Client: The target is a peptidase inhibitor family I36 protein from Allokutzneria, or one domain of it: MLKVSARSAGLGLLPAALAYTLLGVAPSASAAPGDWECSATAYACLYEGAEGTGAKLEITACGQHADLPSGWWDRVDSARVMKAGRIILFSYYPNGGGKKEVVLEAGHGQYMNAYAANKADSIQCYTS

The starting design is a 92-residue minibinder: PSPAQIARFRSRMKAKELNRLARREFPGSPERVALAERVMDRFFAGRPPSEIASLPIADLLERLADDAERQGDPDSLLAAEVYRRLLRRVRQ

How does it sit?

Consultant: All structures and outcomes here are computed, and none is measured in an assay. On the binder's first helix, F9 rests on the target's P94–G96 loop, while R12, A15 and K16 gather around target W73. R12 also touches target Y92 and forms salt bridges with target D67 and D121; K16 pairs with target D74 and D121. Binder N19 and, from the second helix, D41 hydrogen-bond to target S70. Binder R23 lies near the like-charged target R75.

Client: What does A15H+D41H do?

Consultant: This mutant is a poorer predicted binder than the start. It has no reliable pose. Crowding target W73 or disturbing the bonds to target S70 could be responsible.

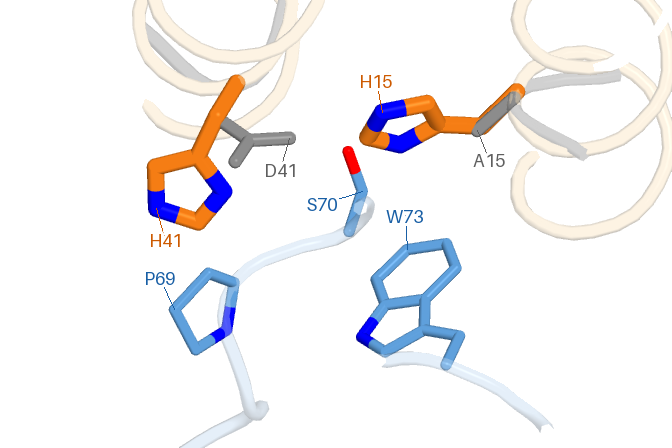
A15H+D41H on the earlier pose, with old side chains gray, new ones orange, and target P69, S70 and W73 blue. These views use one predicted model apiece and draw its polar contacts as dashes; the description keeps to bonds found in a majority of the models.

Client: And F9L+R12I?

Consultant: It underperforms in silico, with no dependable placement. It removes both the ring against the target loop and the charge pairing with target D67 and D121, so neither replacement takes the blame alone.

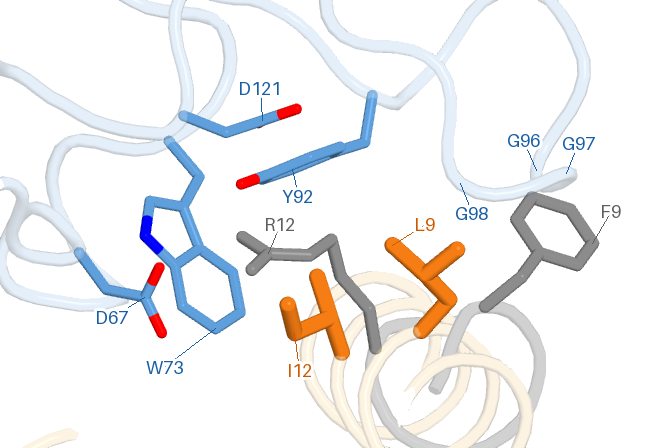
F9L+R12I with target D67, W73, Y92, G96–G98 and D121.

Client: What about P1Q+E37S?

Consultant: It is expected to be a far stronger binder and becomes the current lead. Both positions only graze the target, before and after: position 1 near G97, position 37 near S70 and G71. The pose shifts, bringing binder K16 against target D74 and binder R23 against target R75. That repositioning may help, but the credit cannot be divided.

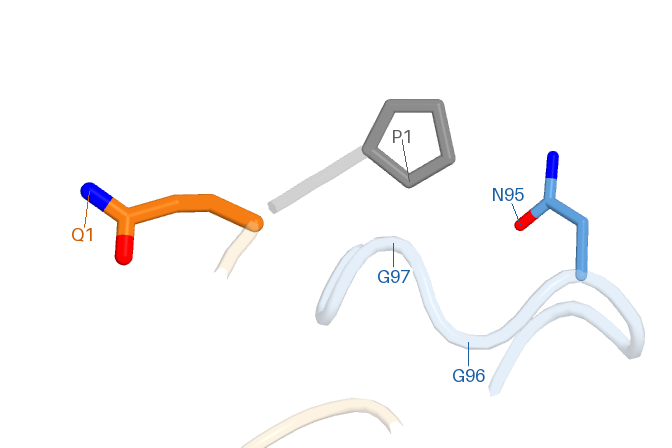
P1Q beside target N95, G96 and G97.

Client: How does S37V fare on that background?

Consultant: The calculation disfavors it. Valine brushes target S70 and G71 as serine does, but binder N19 and D41 each lose a hydrogen bond to S70, and binder R12 leaves target Y92. The branched side chain may unsettle the fit.

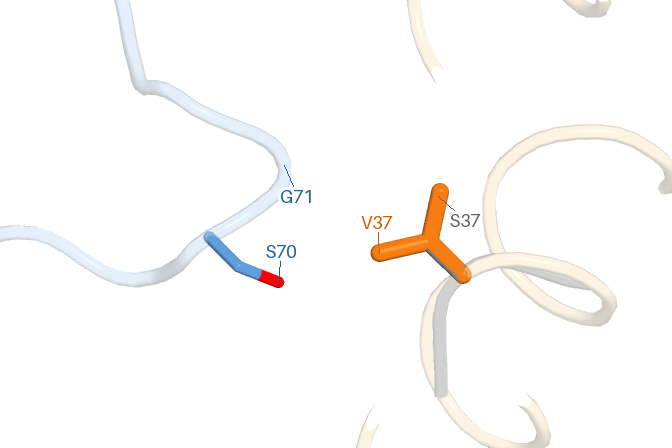
S37V near target S70 and G71, with the old binder laid onto the new pose.

Client: What happens with K16W?

Consultant: It is a far poorer predicted binder. Tryptophan still lies against target W73 but gives up the salt bridges to target D74 and D121. In the shifted pose, binder R12 pairs with D121, apparently without compensating.

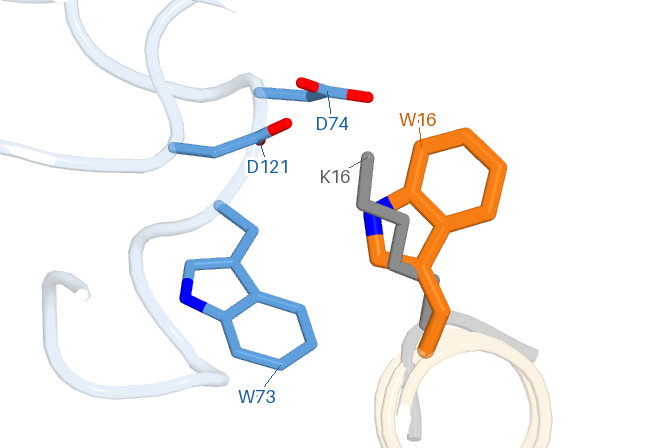
K16W with target W73, D74 and D121.

Client: And S37H?

Consultant: This mutant underperforms badly in silico. Histidine only skims target G71, and the binder moves. Although binder F9 and K16 gain packing, N19 and D41 each lose a hydrogen bond to target S70, which may matter more.

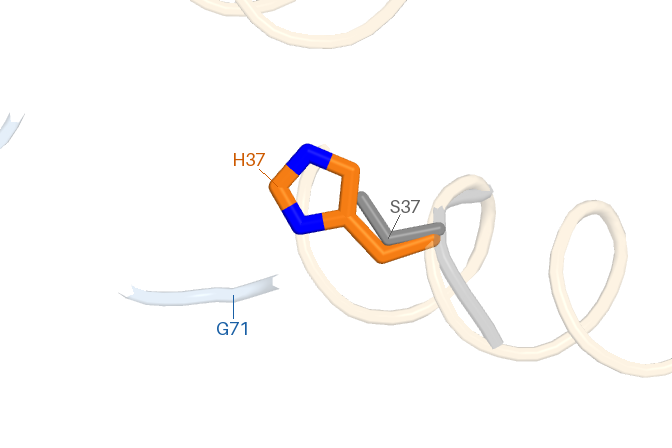
S37H near target G71, with the old binder laid onto the new pose.

Client: How about A15L?

Consultant: It is favored by the calculation and joins P1Q+E37S in the current lead. Both side chains touch target W73. With no new partner appearing, the likely reason is that leucine covers more of the nonpolar indole ring.

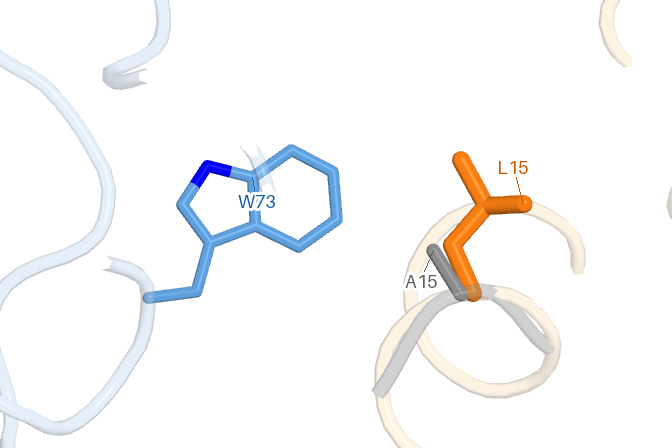
A15L beside target W73, with the old binder laid onto the new pose.

Client: What does S37T give?

Consultant: A much poorer predicted binder than the current lead. Threonine remains marginal to target S70 and G71, yet the pose shifts. Binder F9 gains packing, while N19 and D41 again each lose a bond to target S70. Even one extra methyl group seems hard to accommodate.

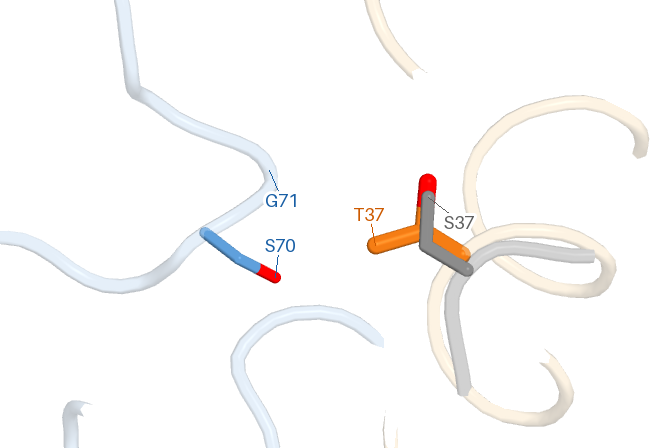
S37T near target S70 and G71, with the old binder laid onto the new pose.

Client: And L15E?

Consultant: The calculation strongly disfavors it and finds no convincing pose. A carboxylate is costly to pull out of water, so it probably makes a poor substitute for leucine against target W73.

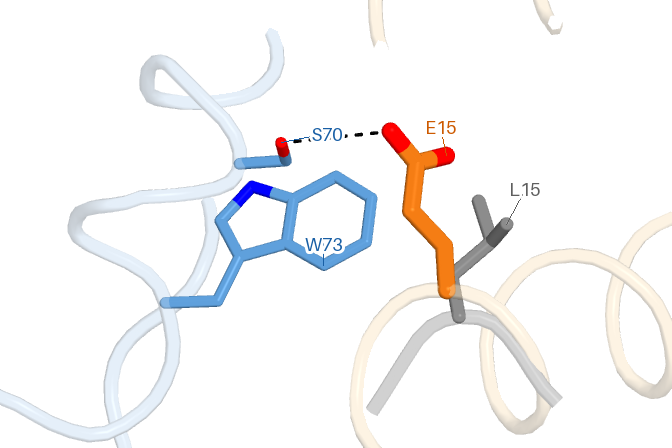
L15E with target S70 and W73.

Client: What about N19R?

Consultant: It is expected to be a much weaker binder. Asparagine hydrogen-bonds to the backbone and side chain of target S70. Long, charged arginine may not fit there, though the mutant's placement is too uncertain to tell.

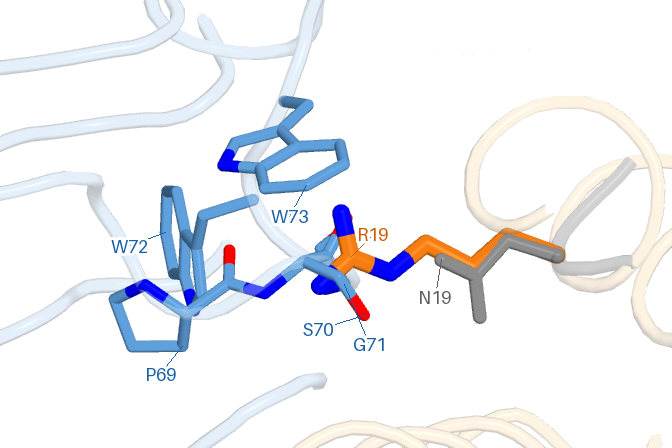
N19R on the earlier pose, with target P69 through W73.

Client: How does R12F compare?

Consultant: It underperforms the current lead in silico. Phenylalanine nestles among target D67, W73, Y92 and D121, and binder M13 reaches target P94. The salt bridge to D67 is gone, however, and added packing apparently cannot replace it.

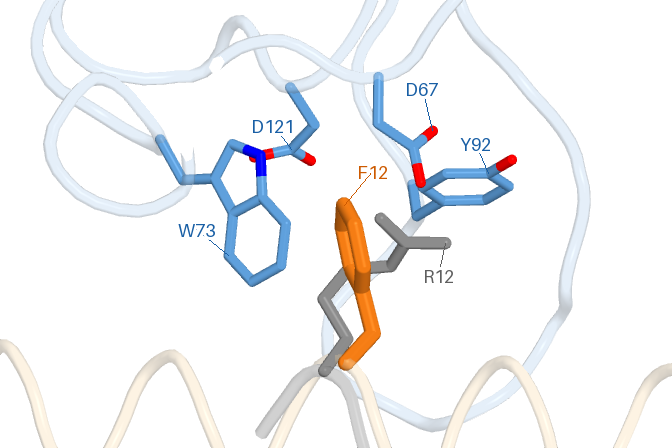
R12F among target D67, W73, Y92 and D121.

Client: And Q1L+K16W?

Consultant: This mutant is heavily disfavored by the calculation. The pose shifts, and position 1 loosens its contact with target G97. Tryptophan touches target W73 and hydrogen-bonds to target D74, but lysine's salt bridges vanish. Given its result alone, K16W is the likelier cause.

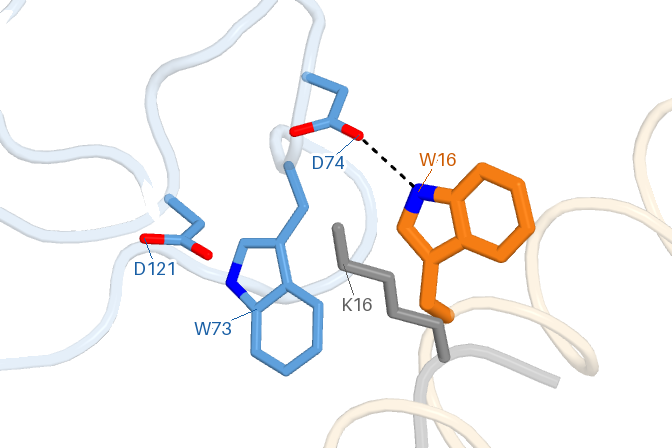
K16W with target W73, D74 and D121.

Client: What comes of E31G+M40H?

Consultant: It is a far poorer predicted binder, without a trustworthy pose. In the current lead, E31 has no steady target partner and M40 only grazes target S70, so contacts explain little. Glycine might destabilize the second helix, but that replacement is not isolated.

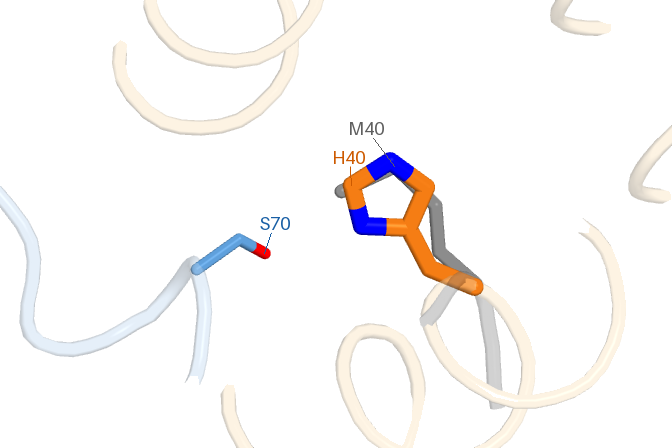
M40H on the earlier pose, near target S70.

Client: How about Q1M+R23K?

Consultant: It underperforms by a wide margin in silico. The pose shifts, and position 1 moves from target G97 to G98. Lysine keeps the like charge near target R75 but loses arginine's packing against it. Either replacement could contribute.

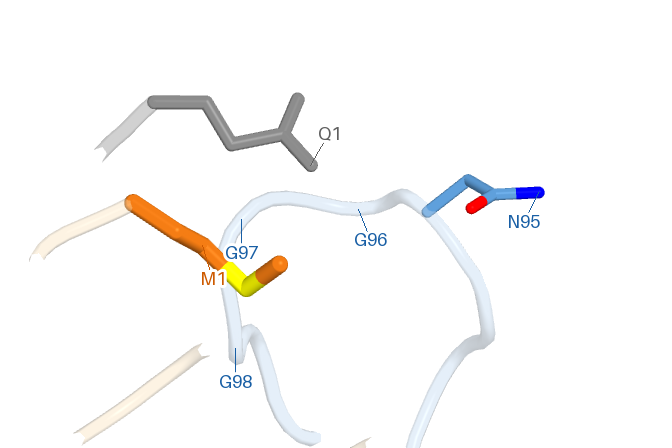
Q1M beside target N95 through G98.

Client: And K16E?

Consultant: It is expected to be a far weaker binder, and no reliable pose emerges. Reversing the charge probably turns attraction to target D74 and D121 into repulsion.

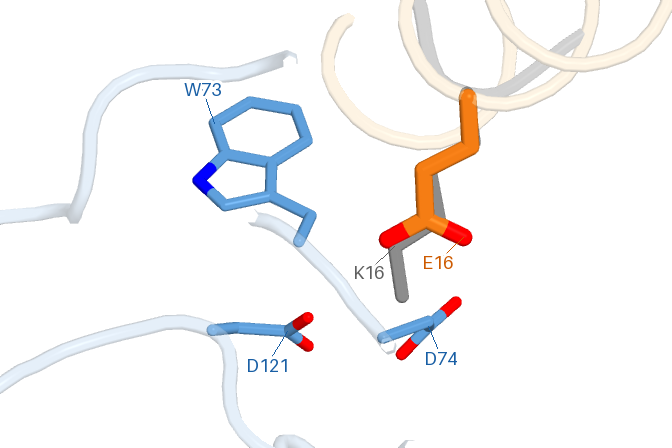
K16E on the earlier pose, with target W73, D74 and D121.

Client: What does L15I+N19H do?

Consultant: It comes out about level in the calculation, so the current lead stays. Isoleucine keeps the contact with target W73. In a shifted pose, histidine preserves the hydrogen bonds to target S70, adds one to the backbone of target G71, and rests against both. Together they bring no clear advantage.

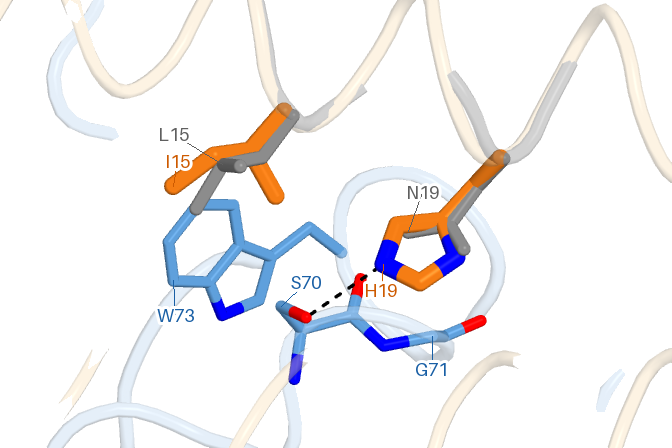
L15I+N19H with target S70, G71 and W73, with the old binder laid onto the new pose.

Client: Which design is best overall?

Consultant: The one carrying P1Q+A15L+E37S, a far better predicted binder than the start, with a confidently modelled interface: QSPAQIARFRSRMKLKELNRLARREFPGSPERVALASRVMDRFFAGRPPSEIASLPIADLLERLADDAERQGDPDSLLAAEVYRRLLRRVRQ

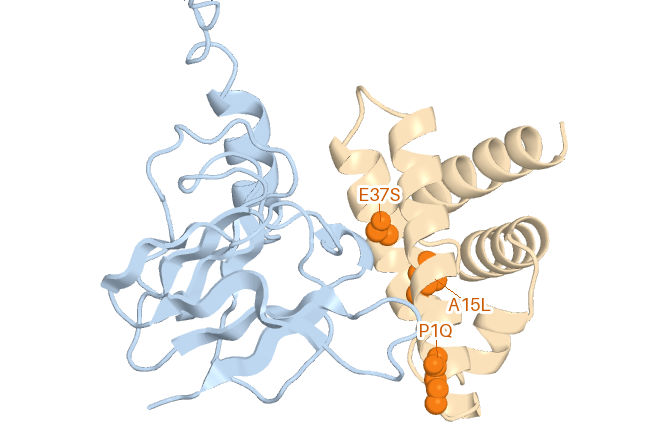
The final complex, with the target pale blue, the binder pale orange, and side chains that differ from the start as orange spheres.

Client: What does this target want from a binder?

Consultant: The predictions favor a helix that covers target W73 with a nonpolar side chain at position 15, preferably leucine over alanine, flanked by positive charges: R12 for target D67, and K16 for target D74 and D121. They also favor hydrogen bonds to target S70 from binder N19 and D41, with histidine tolerated at 19 alongside I15. Serine does best among the residues tried at binder position 37. Binder Q1 and Q5 meet target G97, F9 meets target P94, and R23 meets target R75, though their individual worth is not established.

The calculation disfavors acids at binder positions 15 and 16, aromatic rings replacing the charges at 12 and 16, arginine at 19, and bulkier side chains at 37, even though that position hardly reaches the target.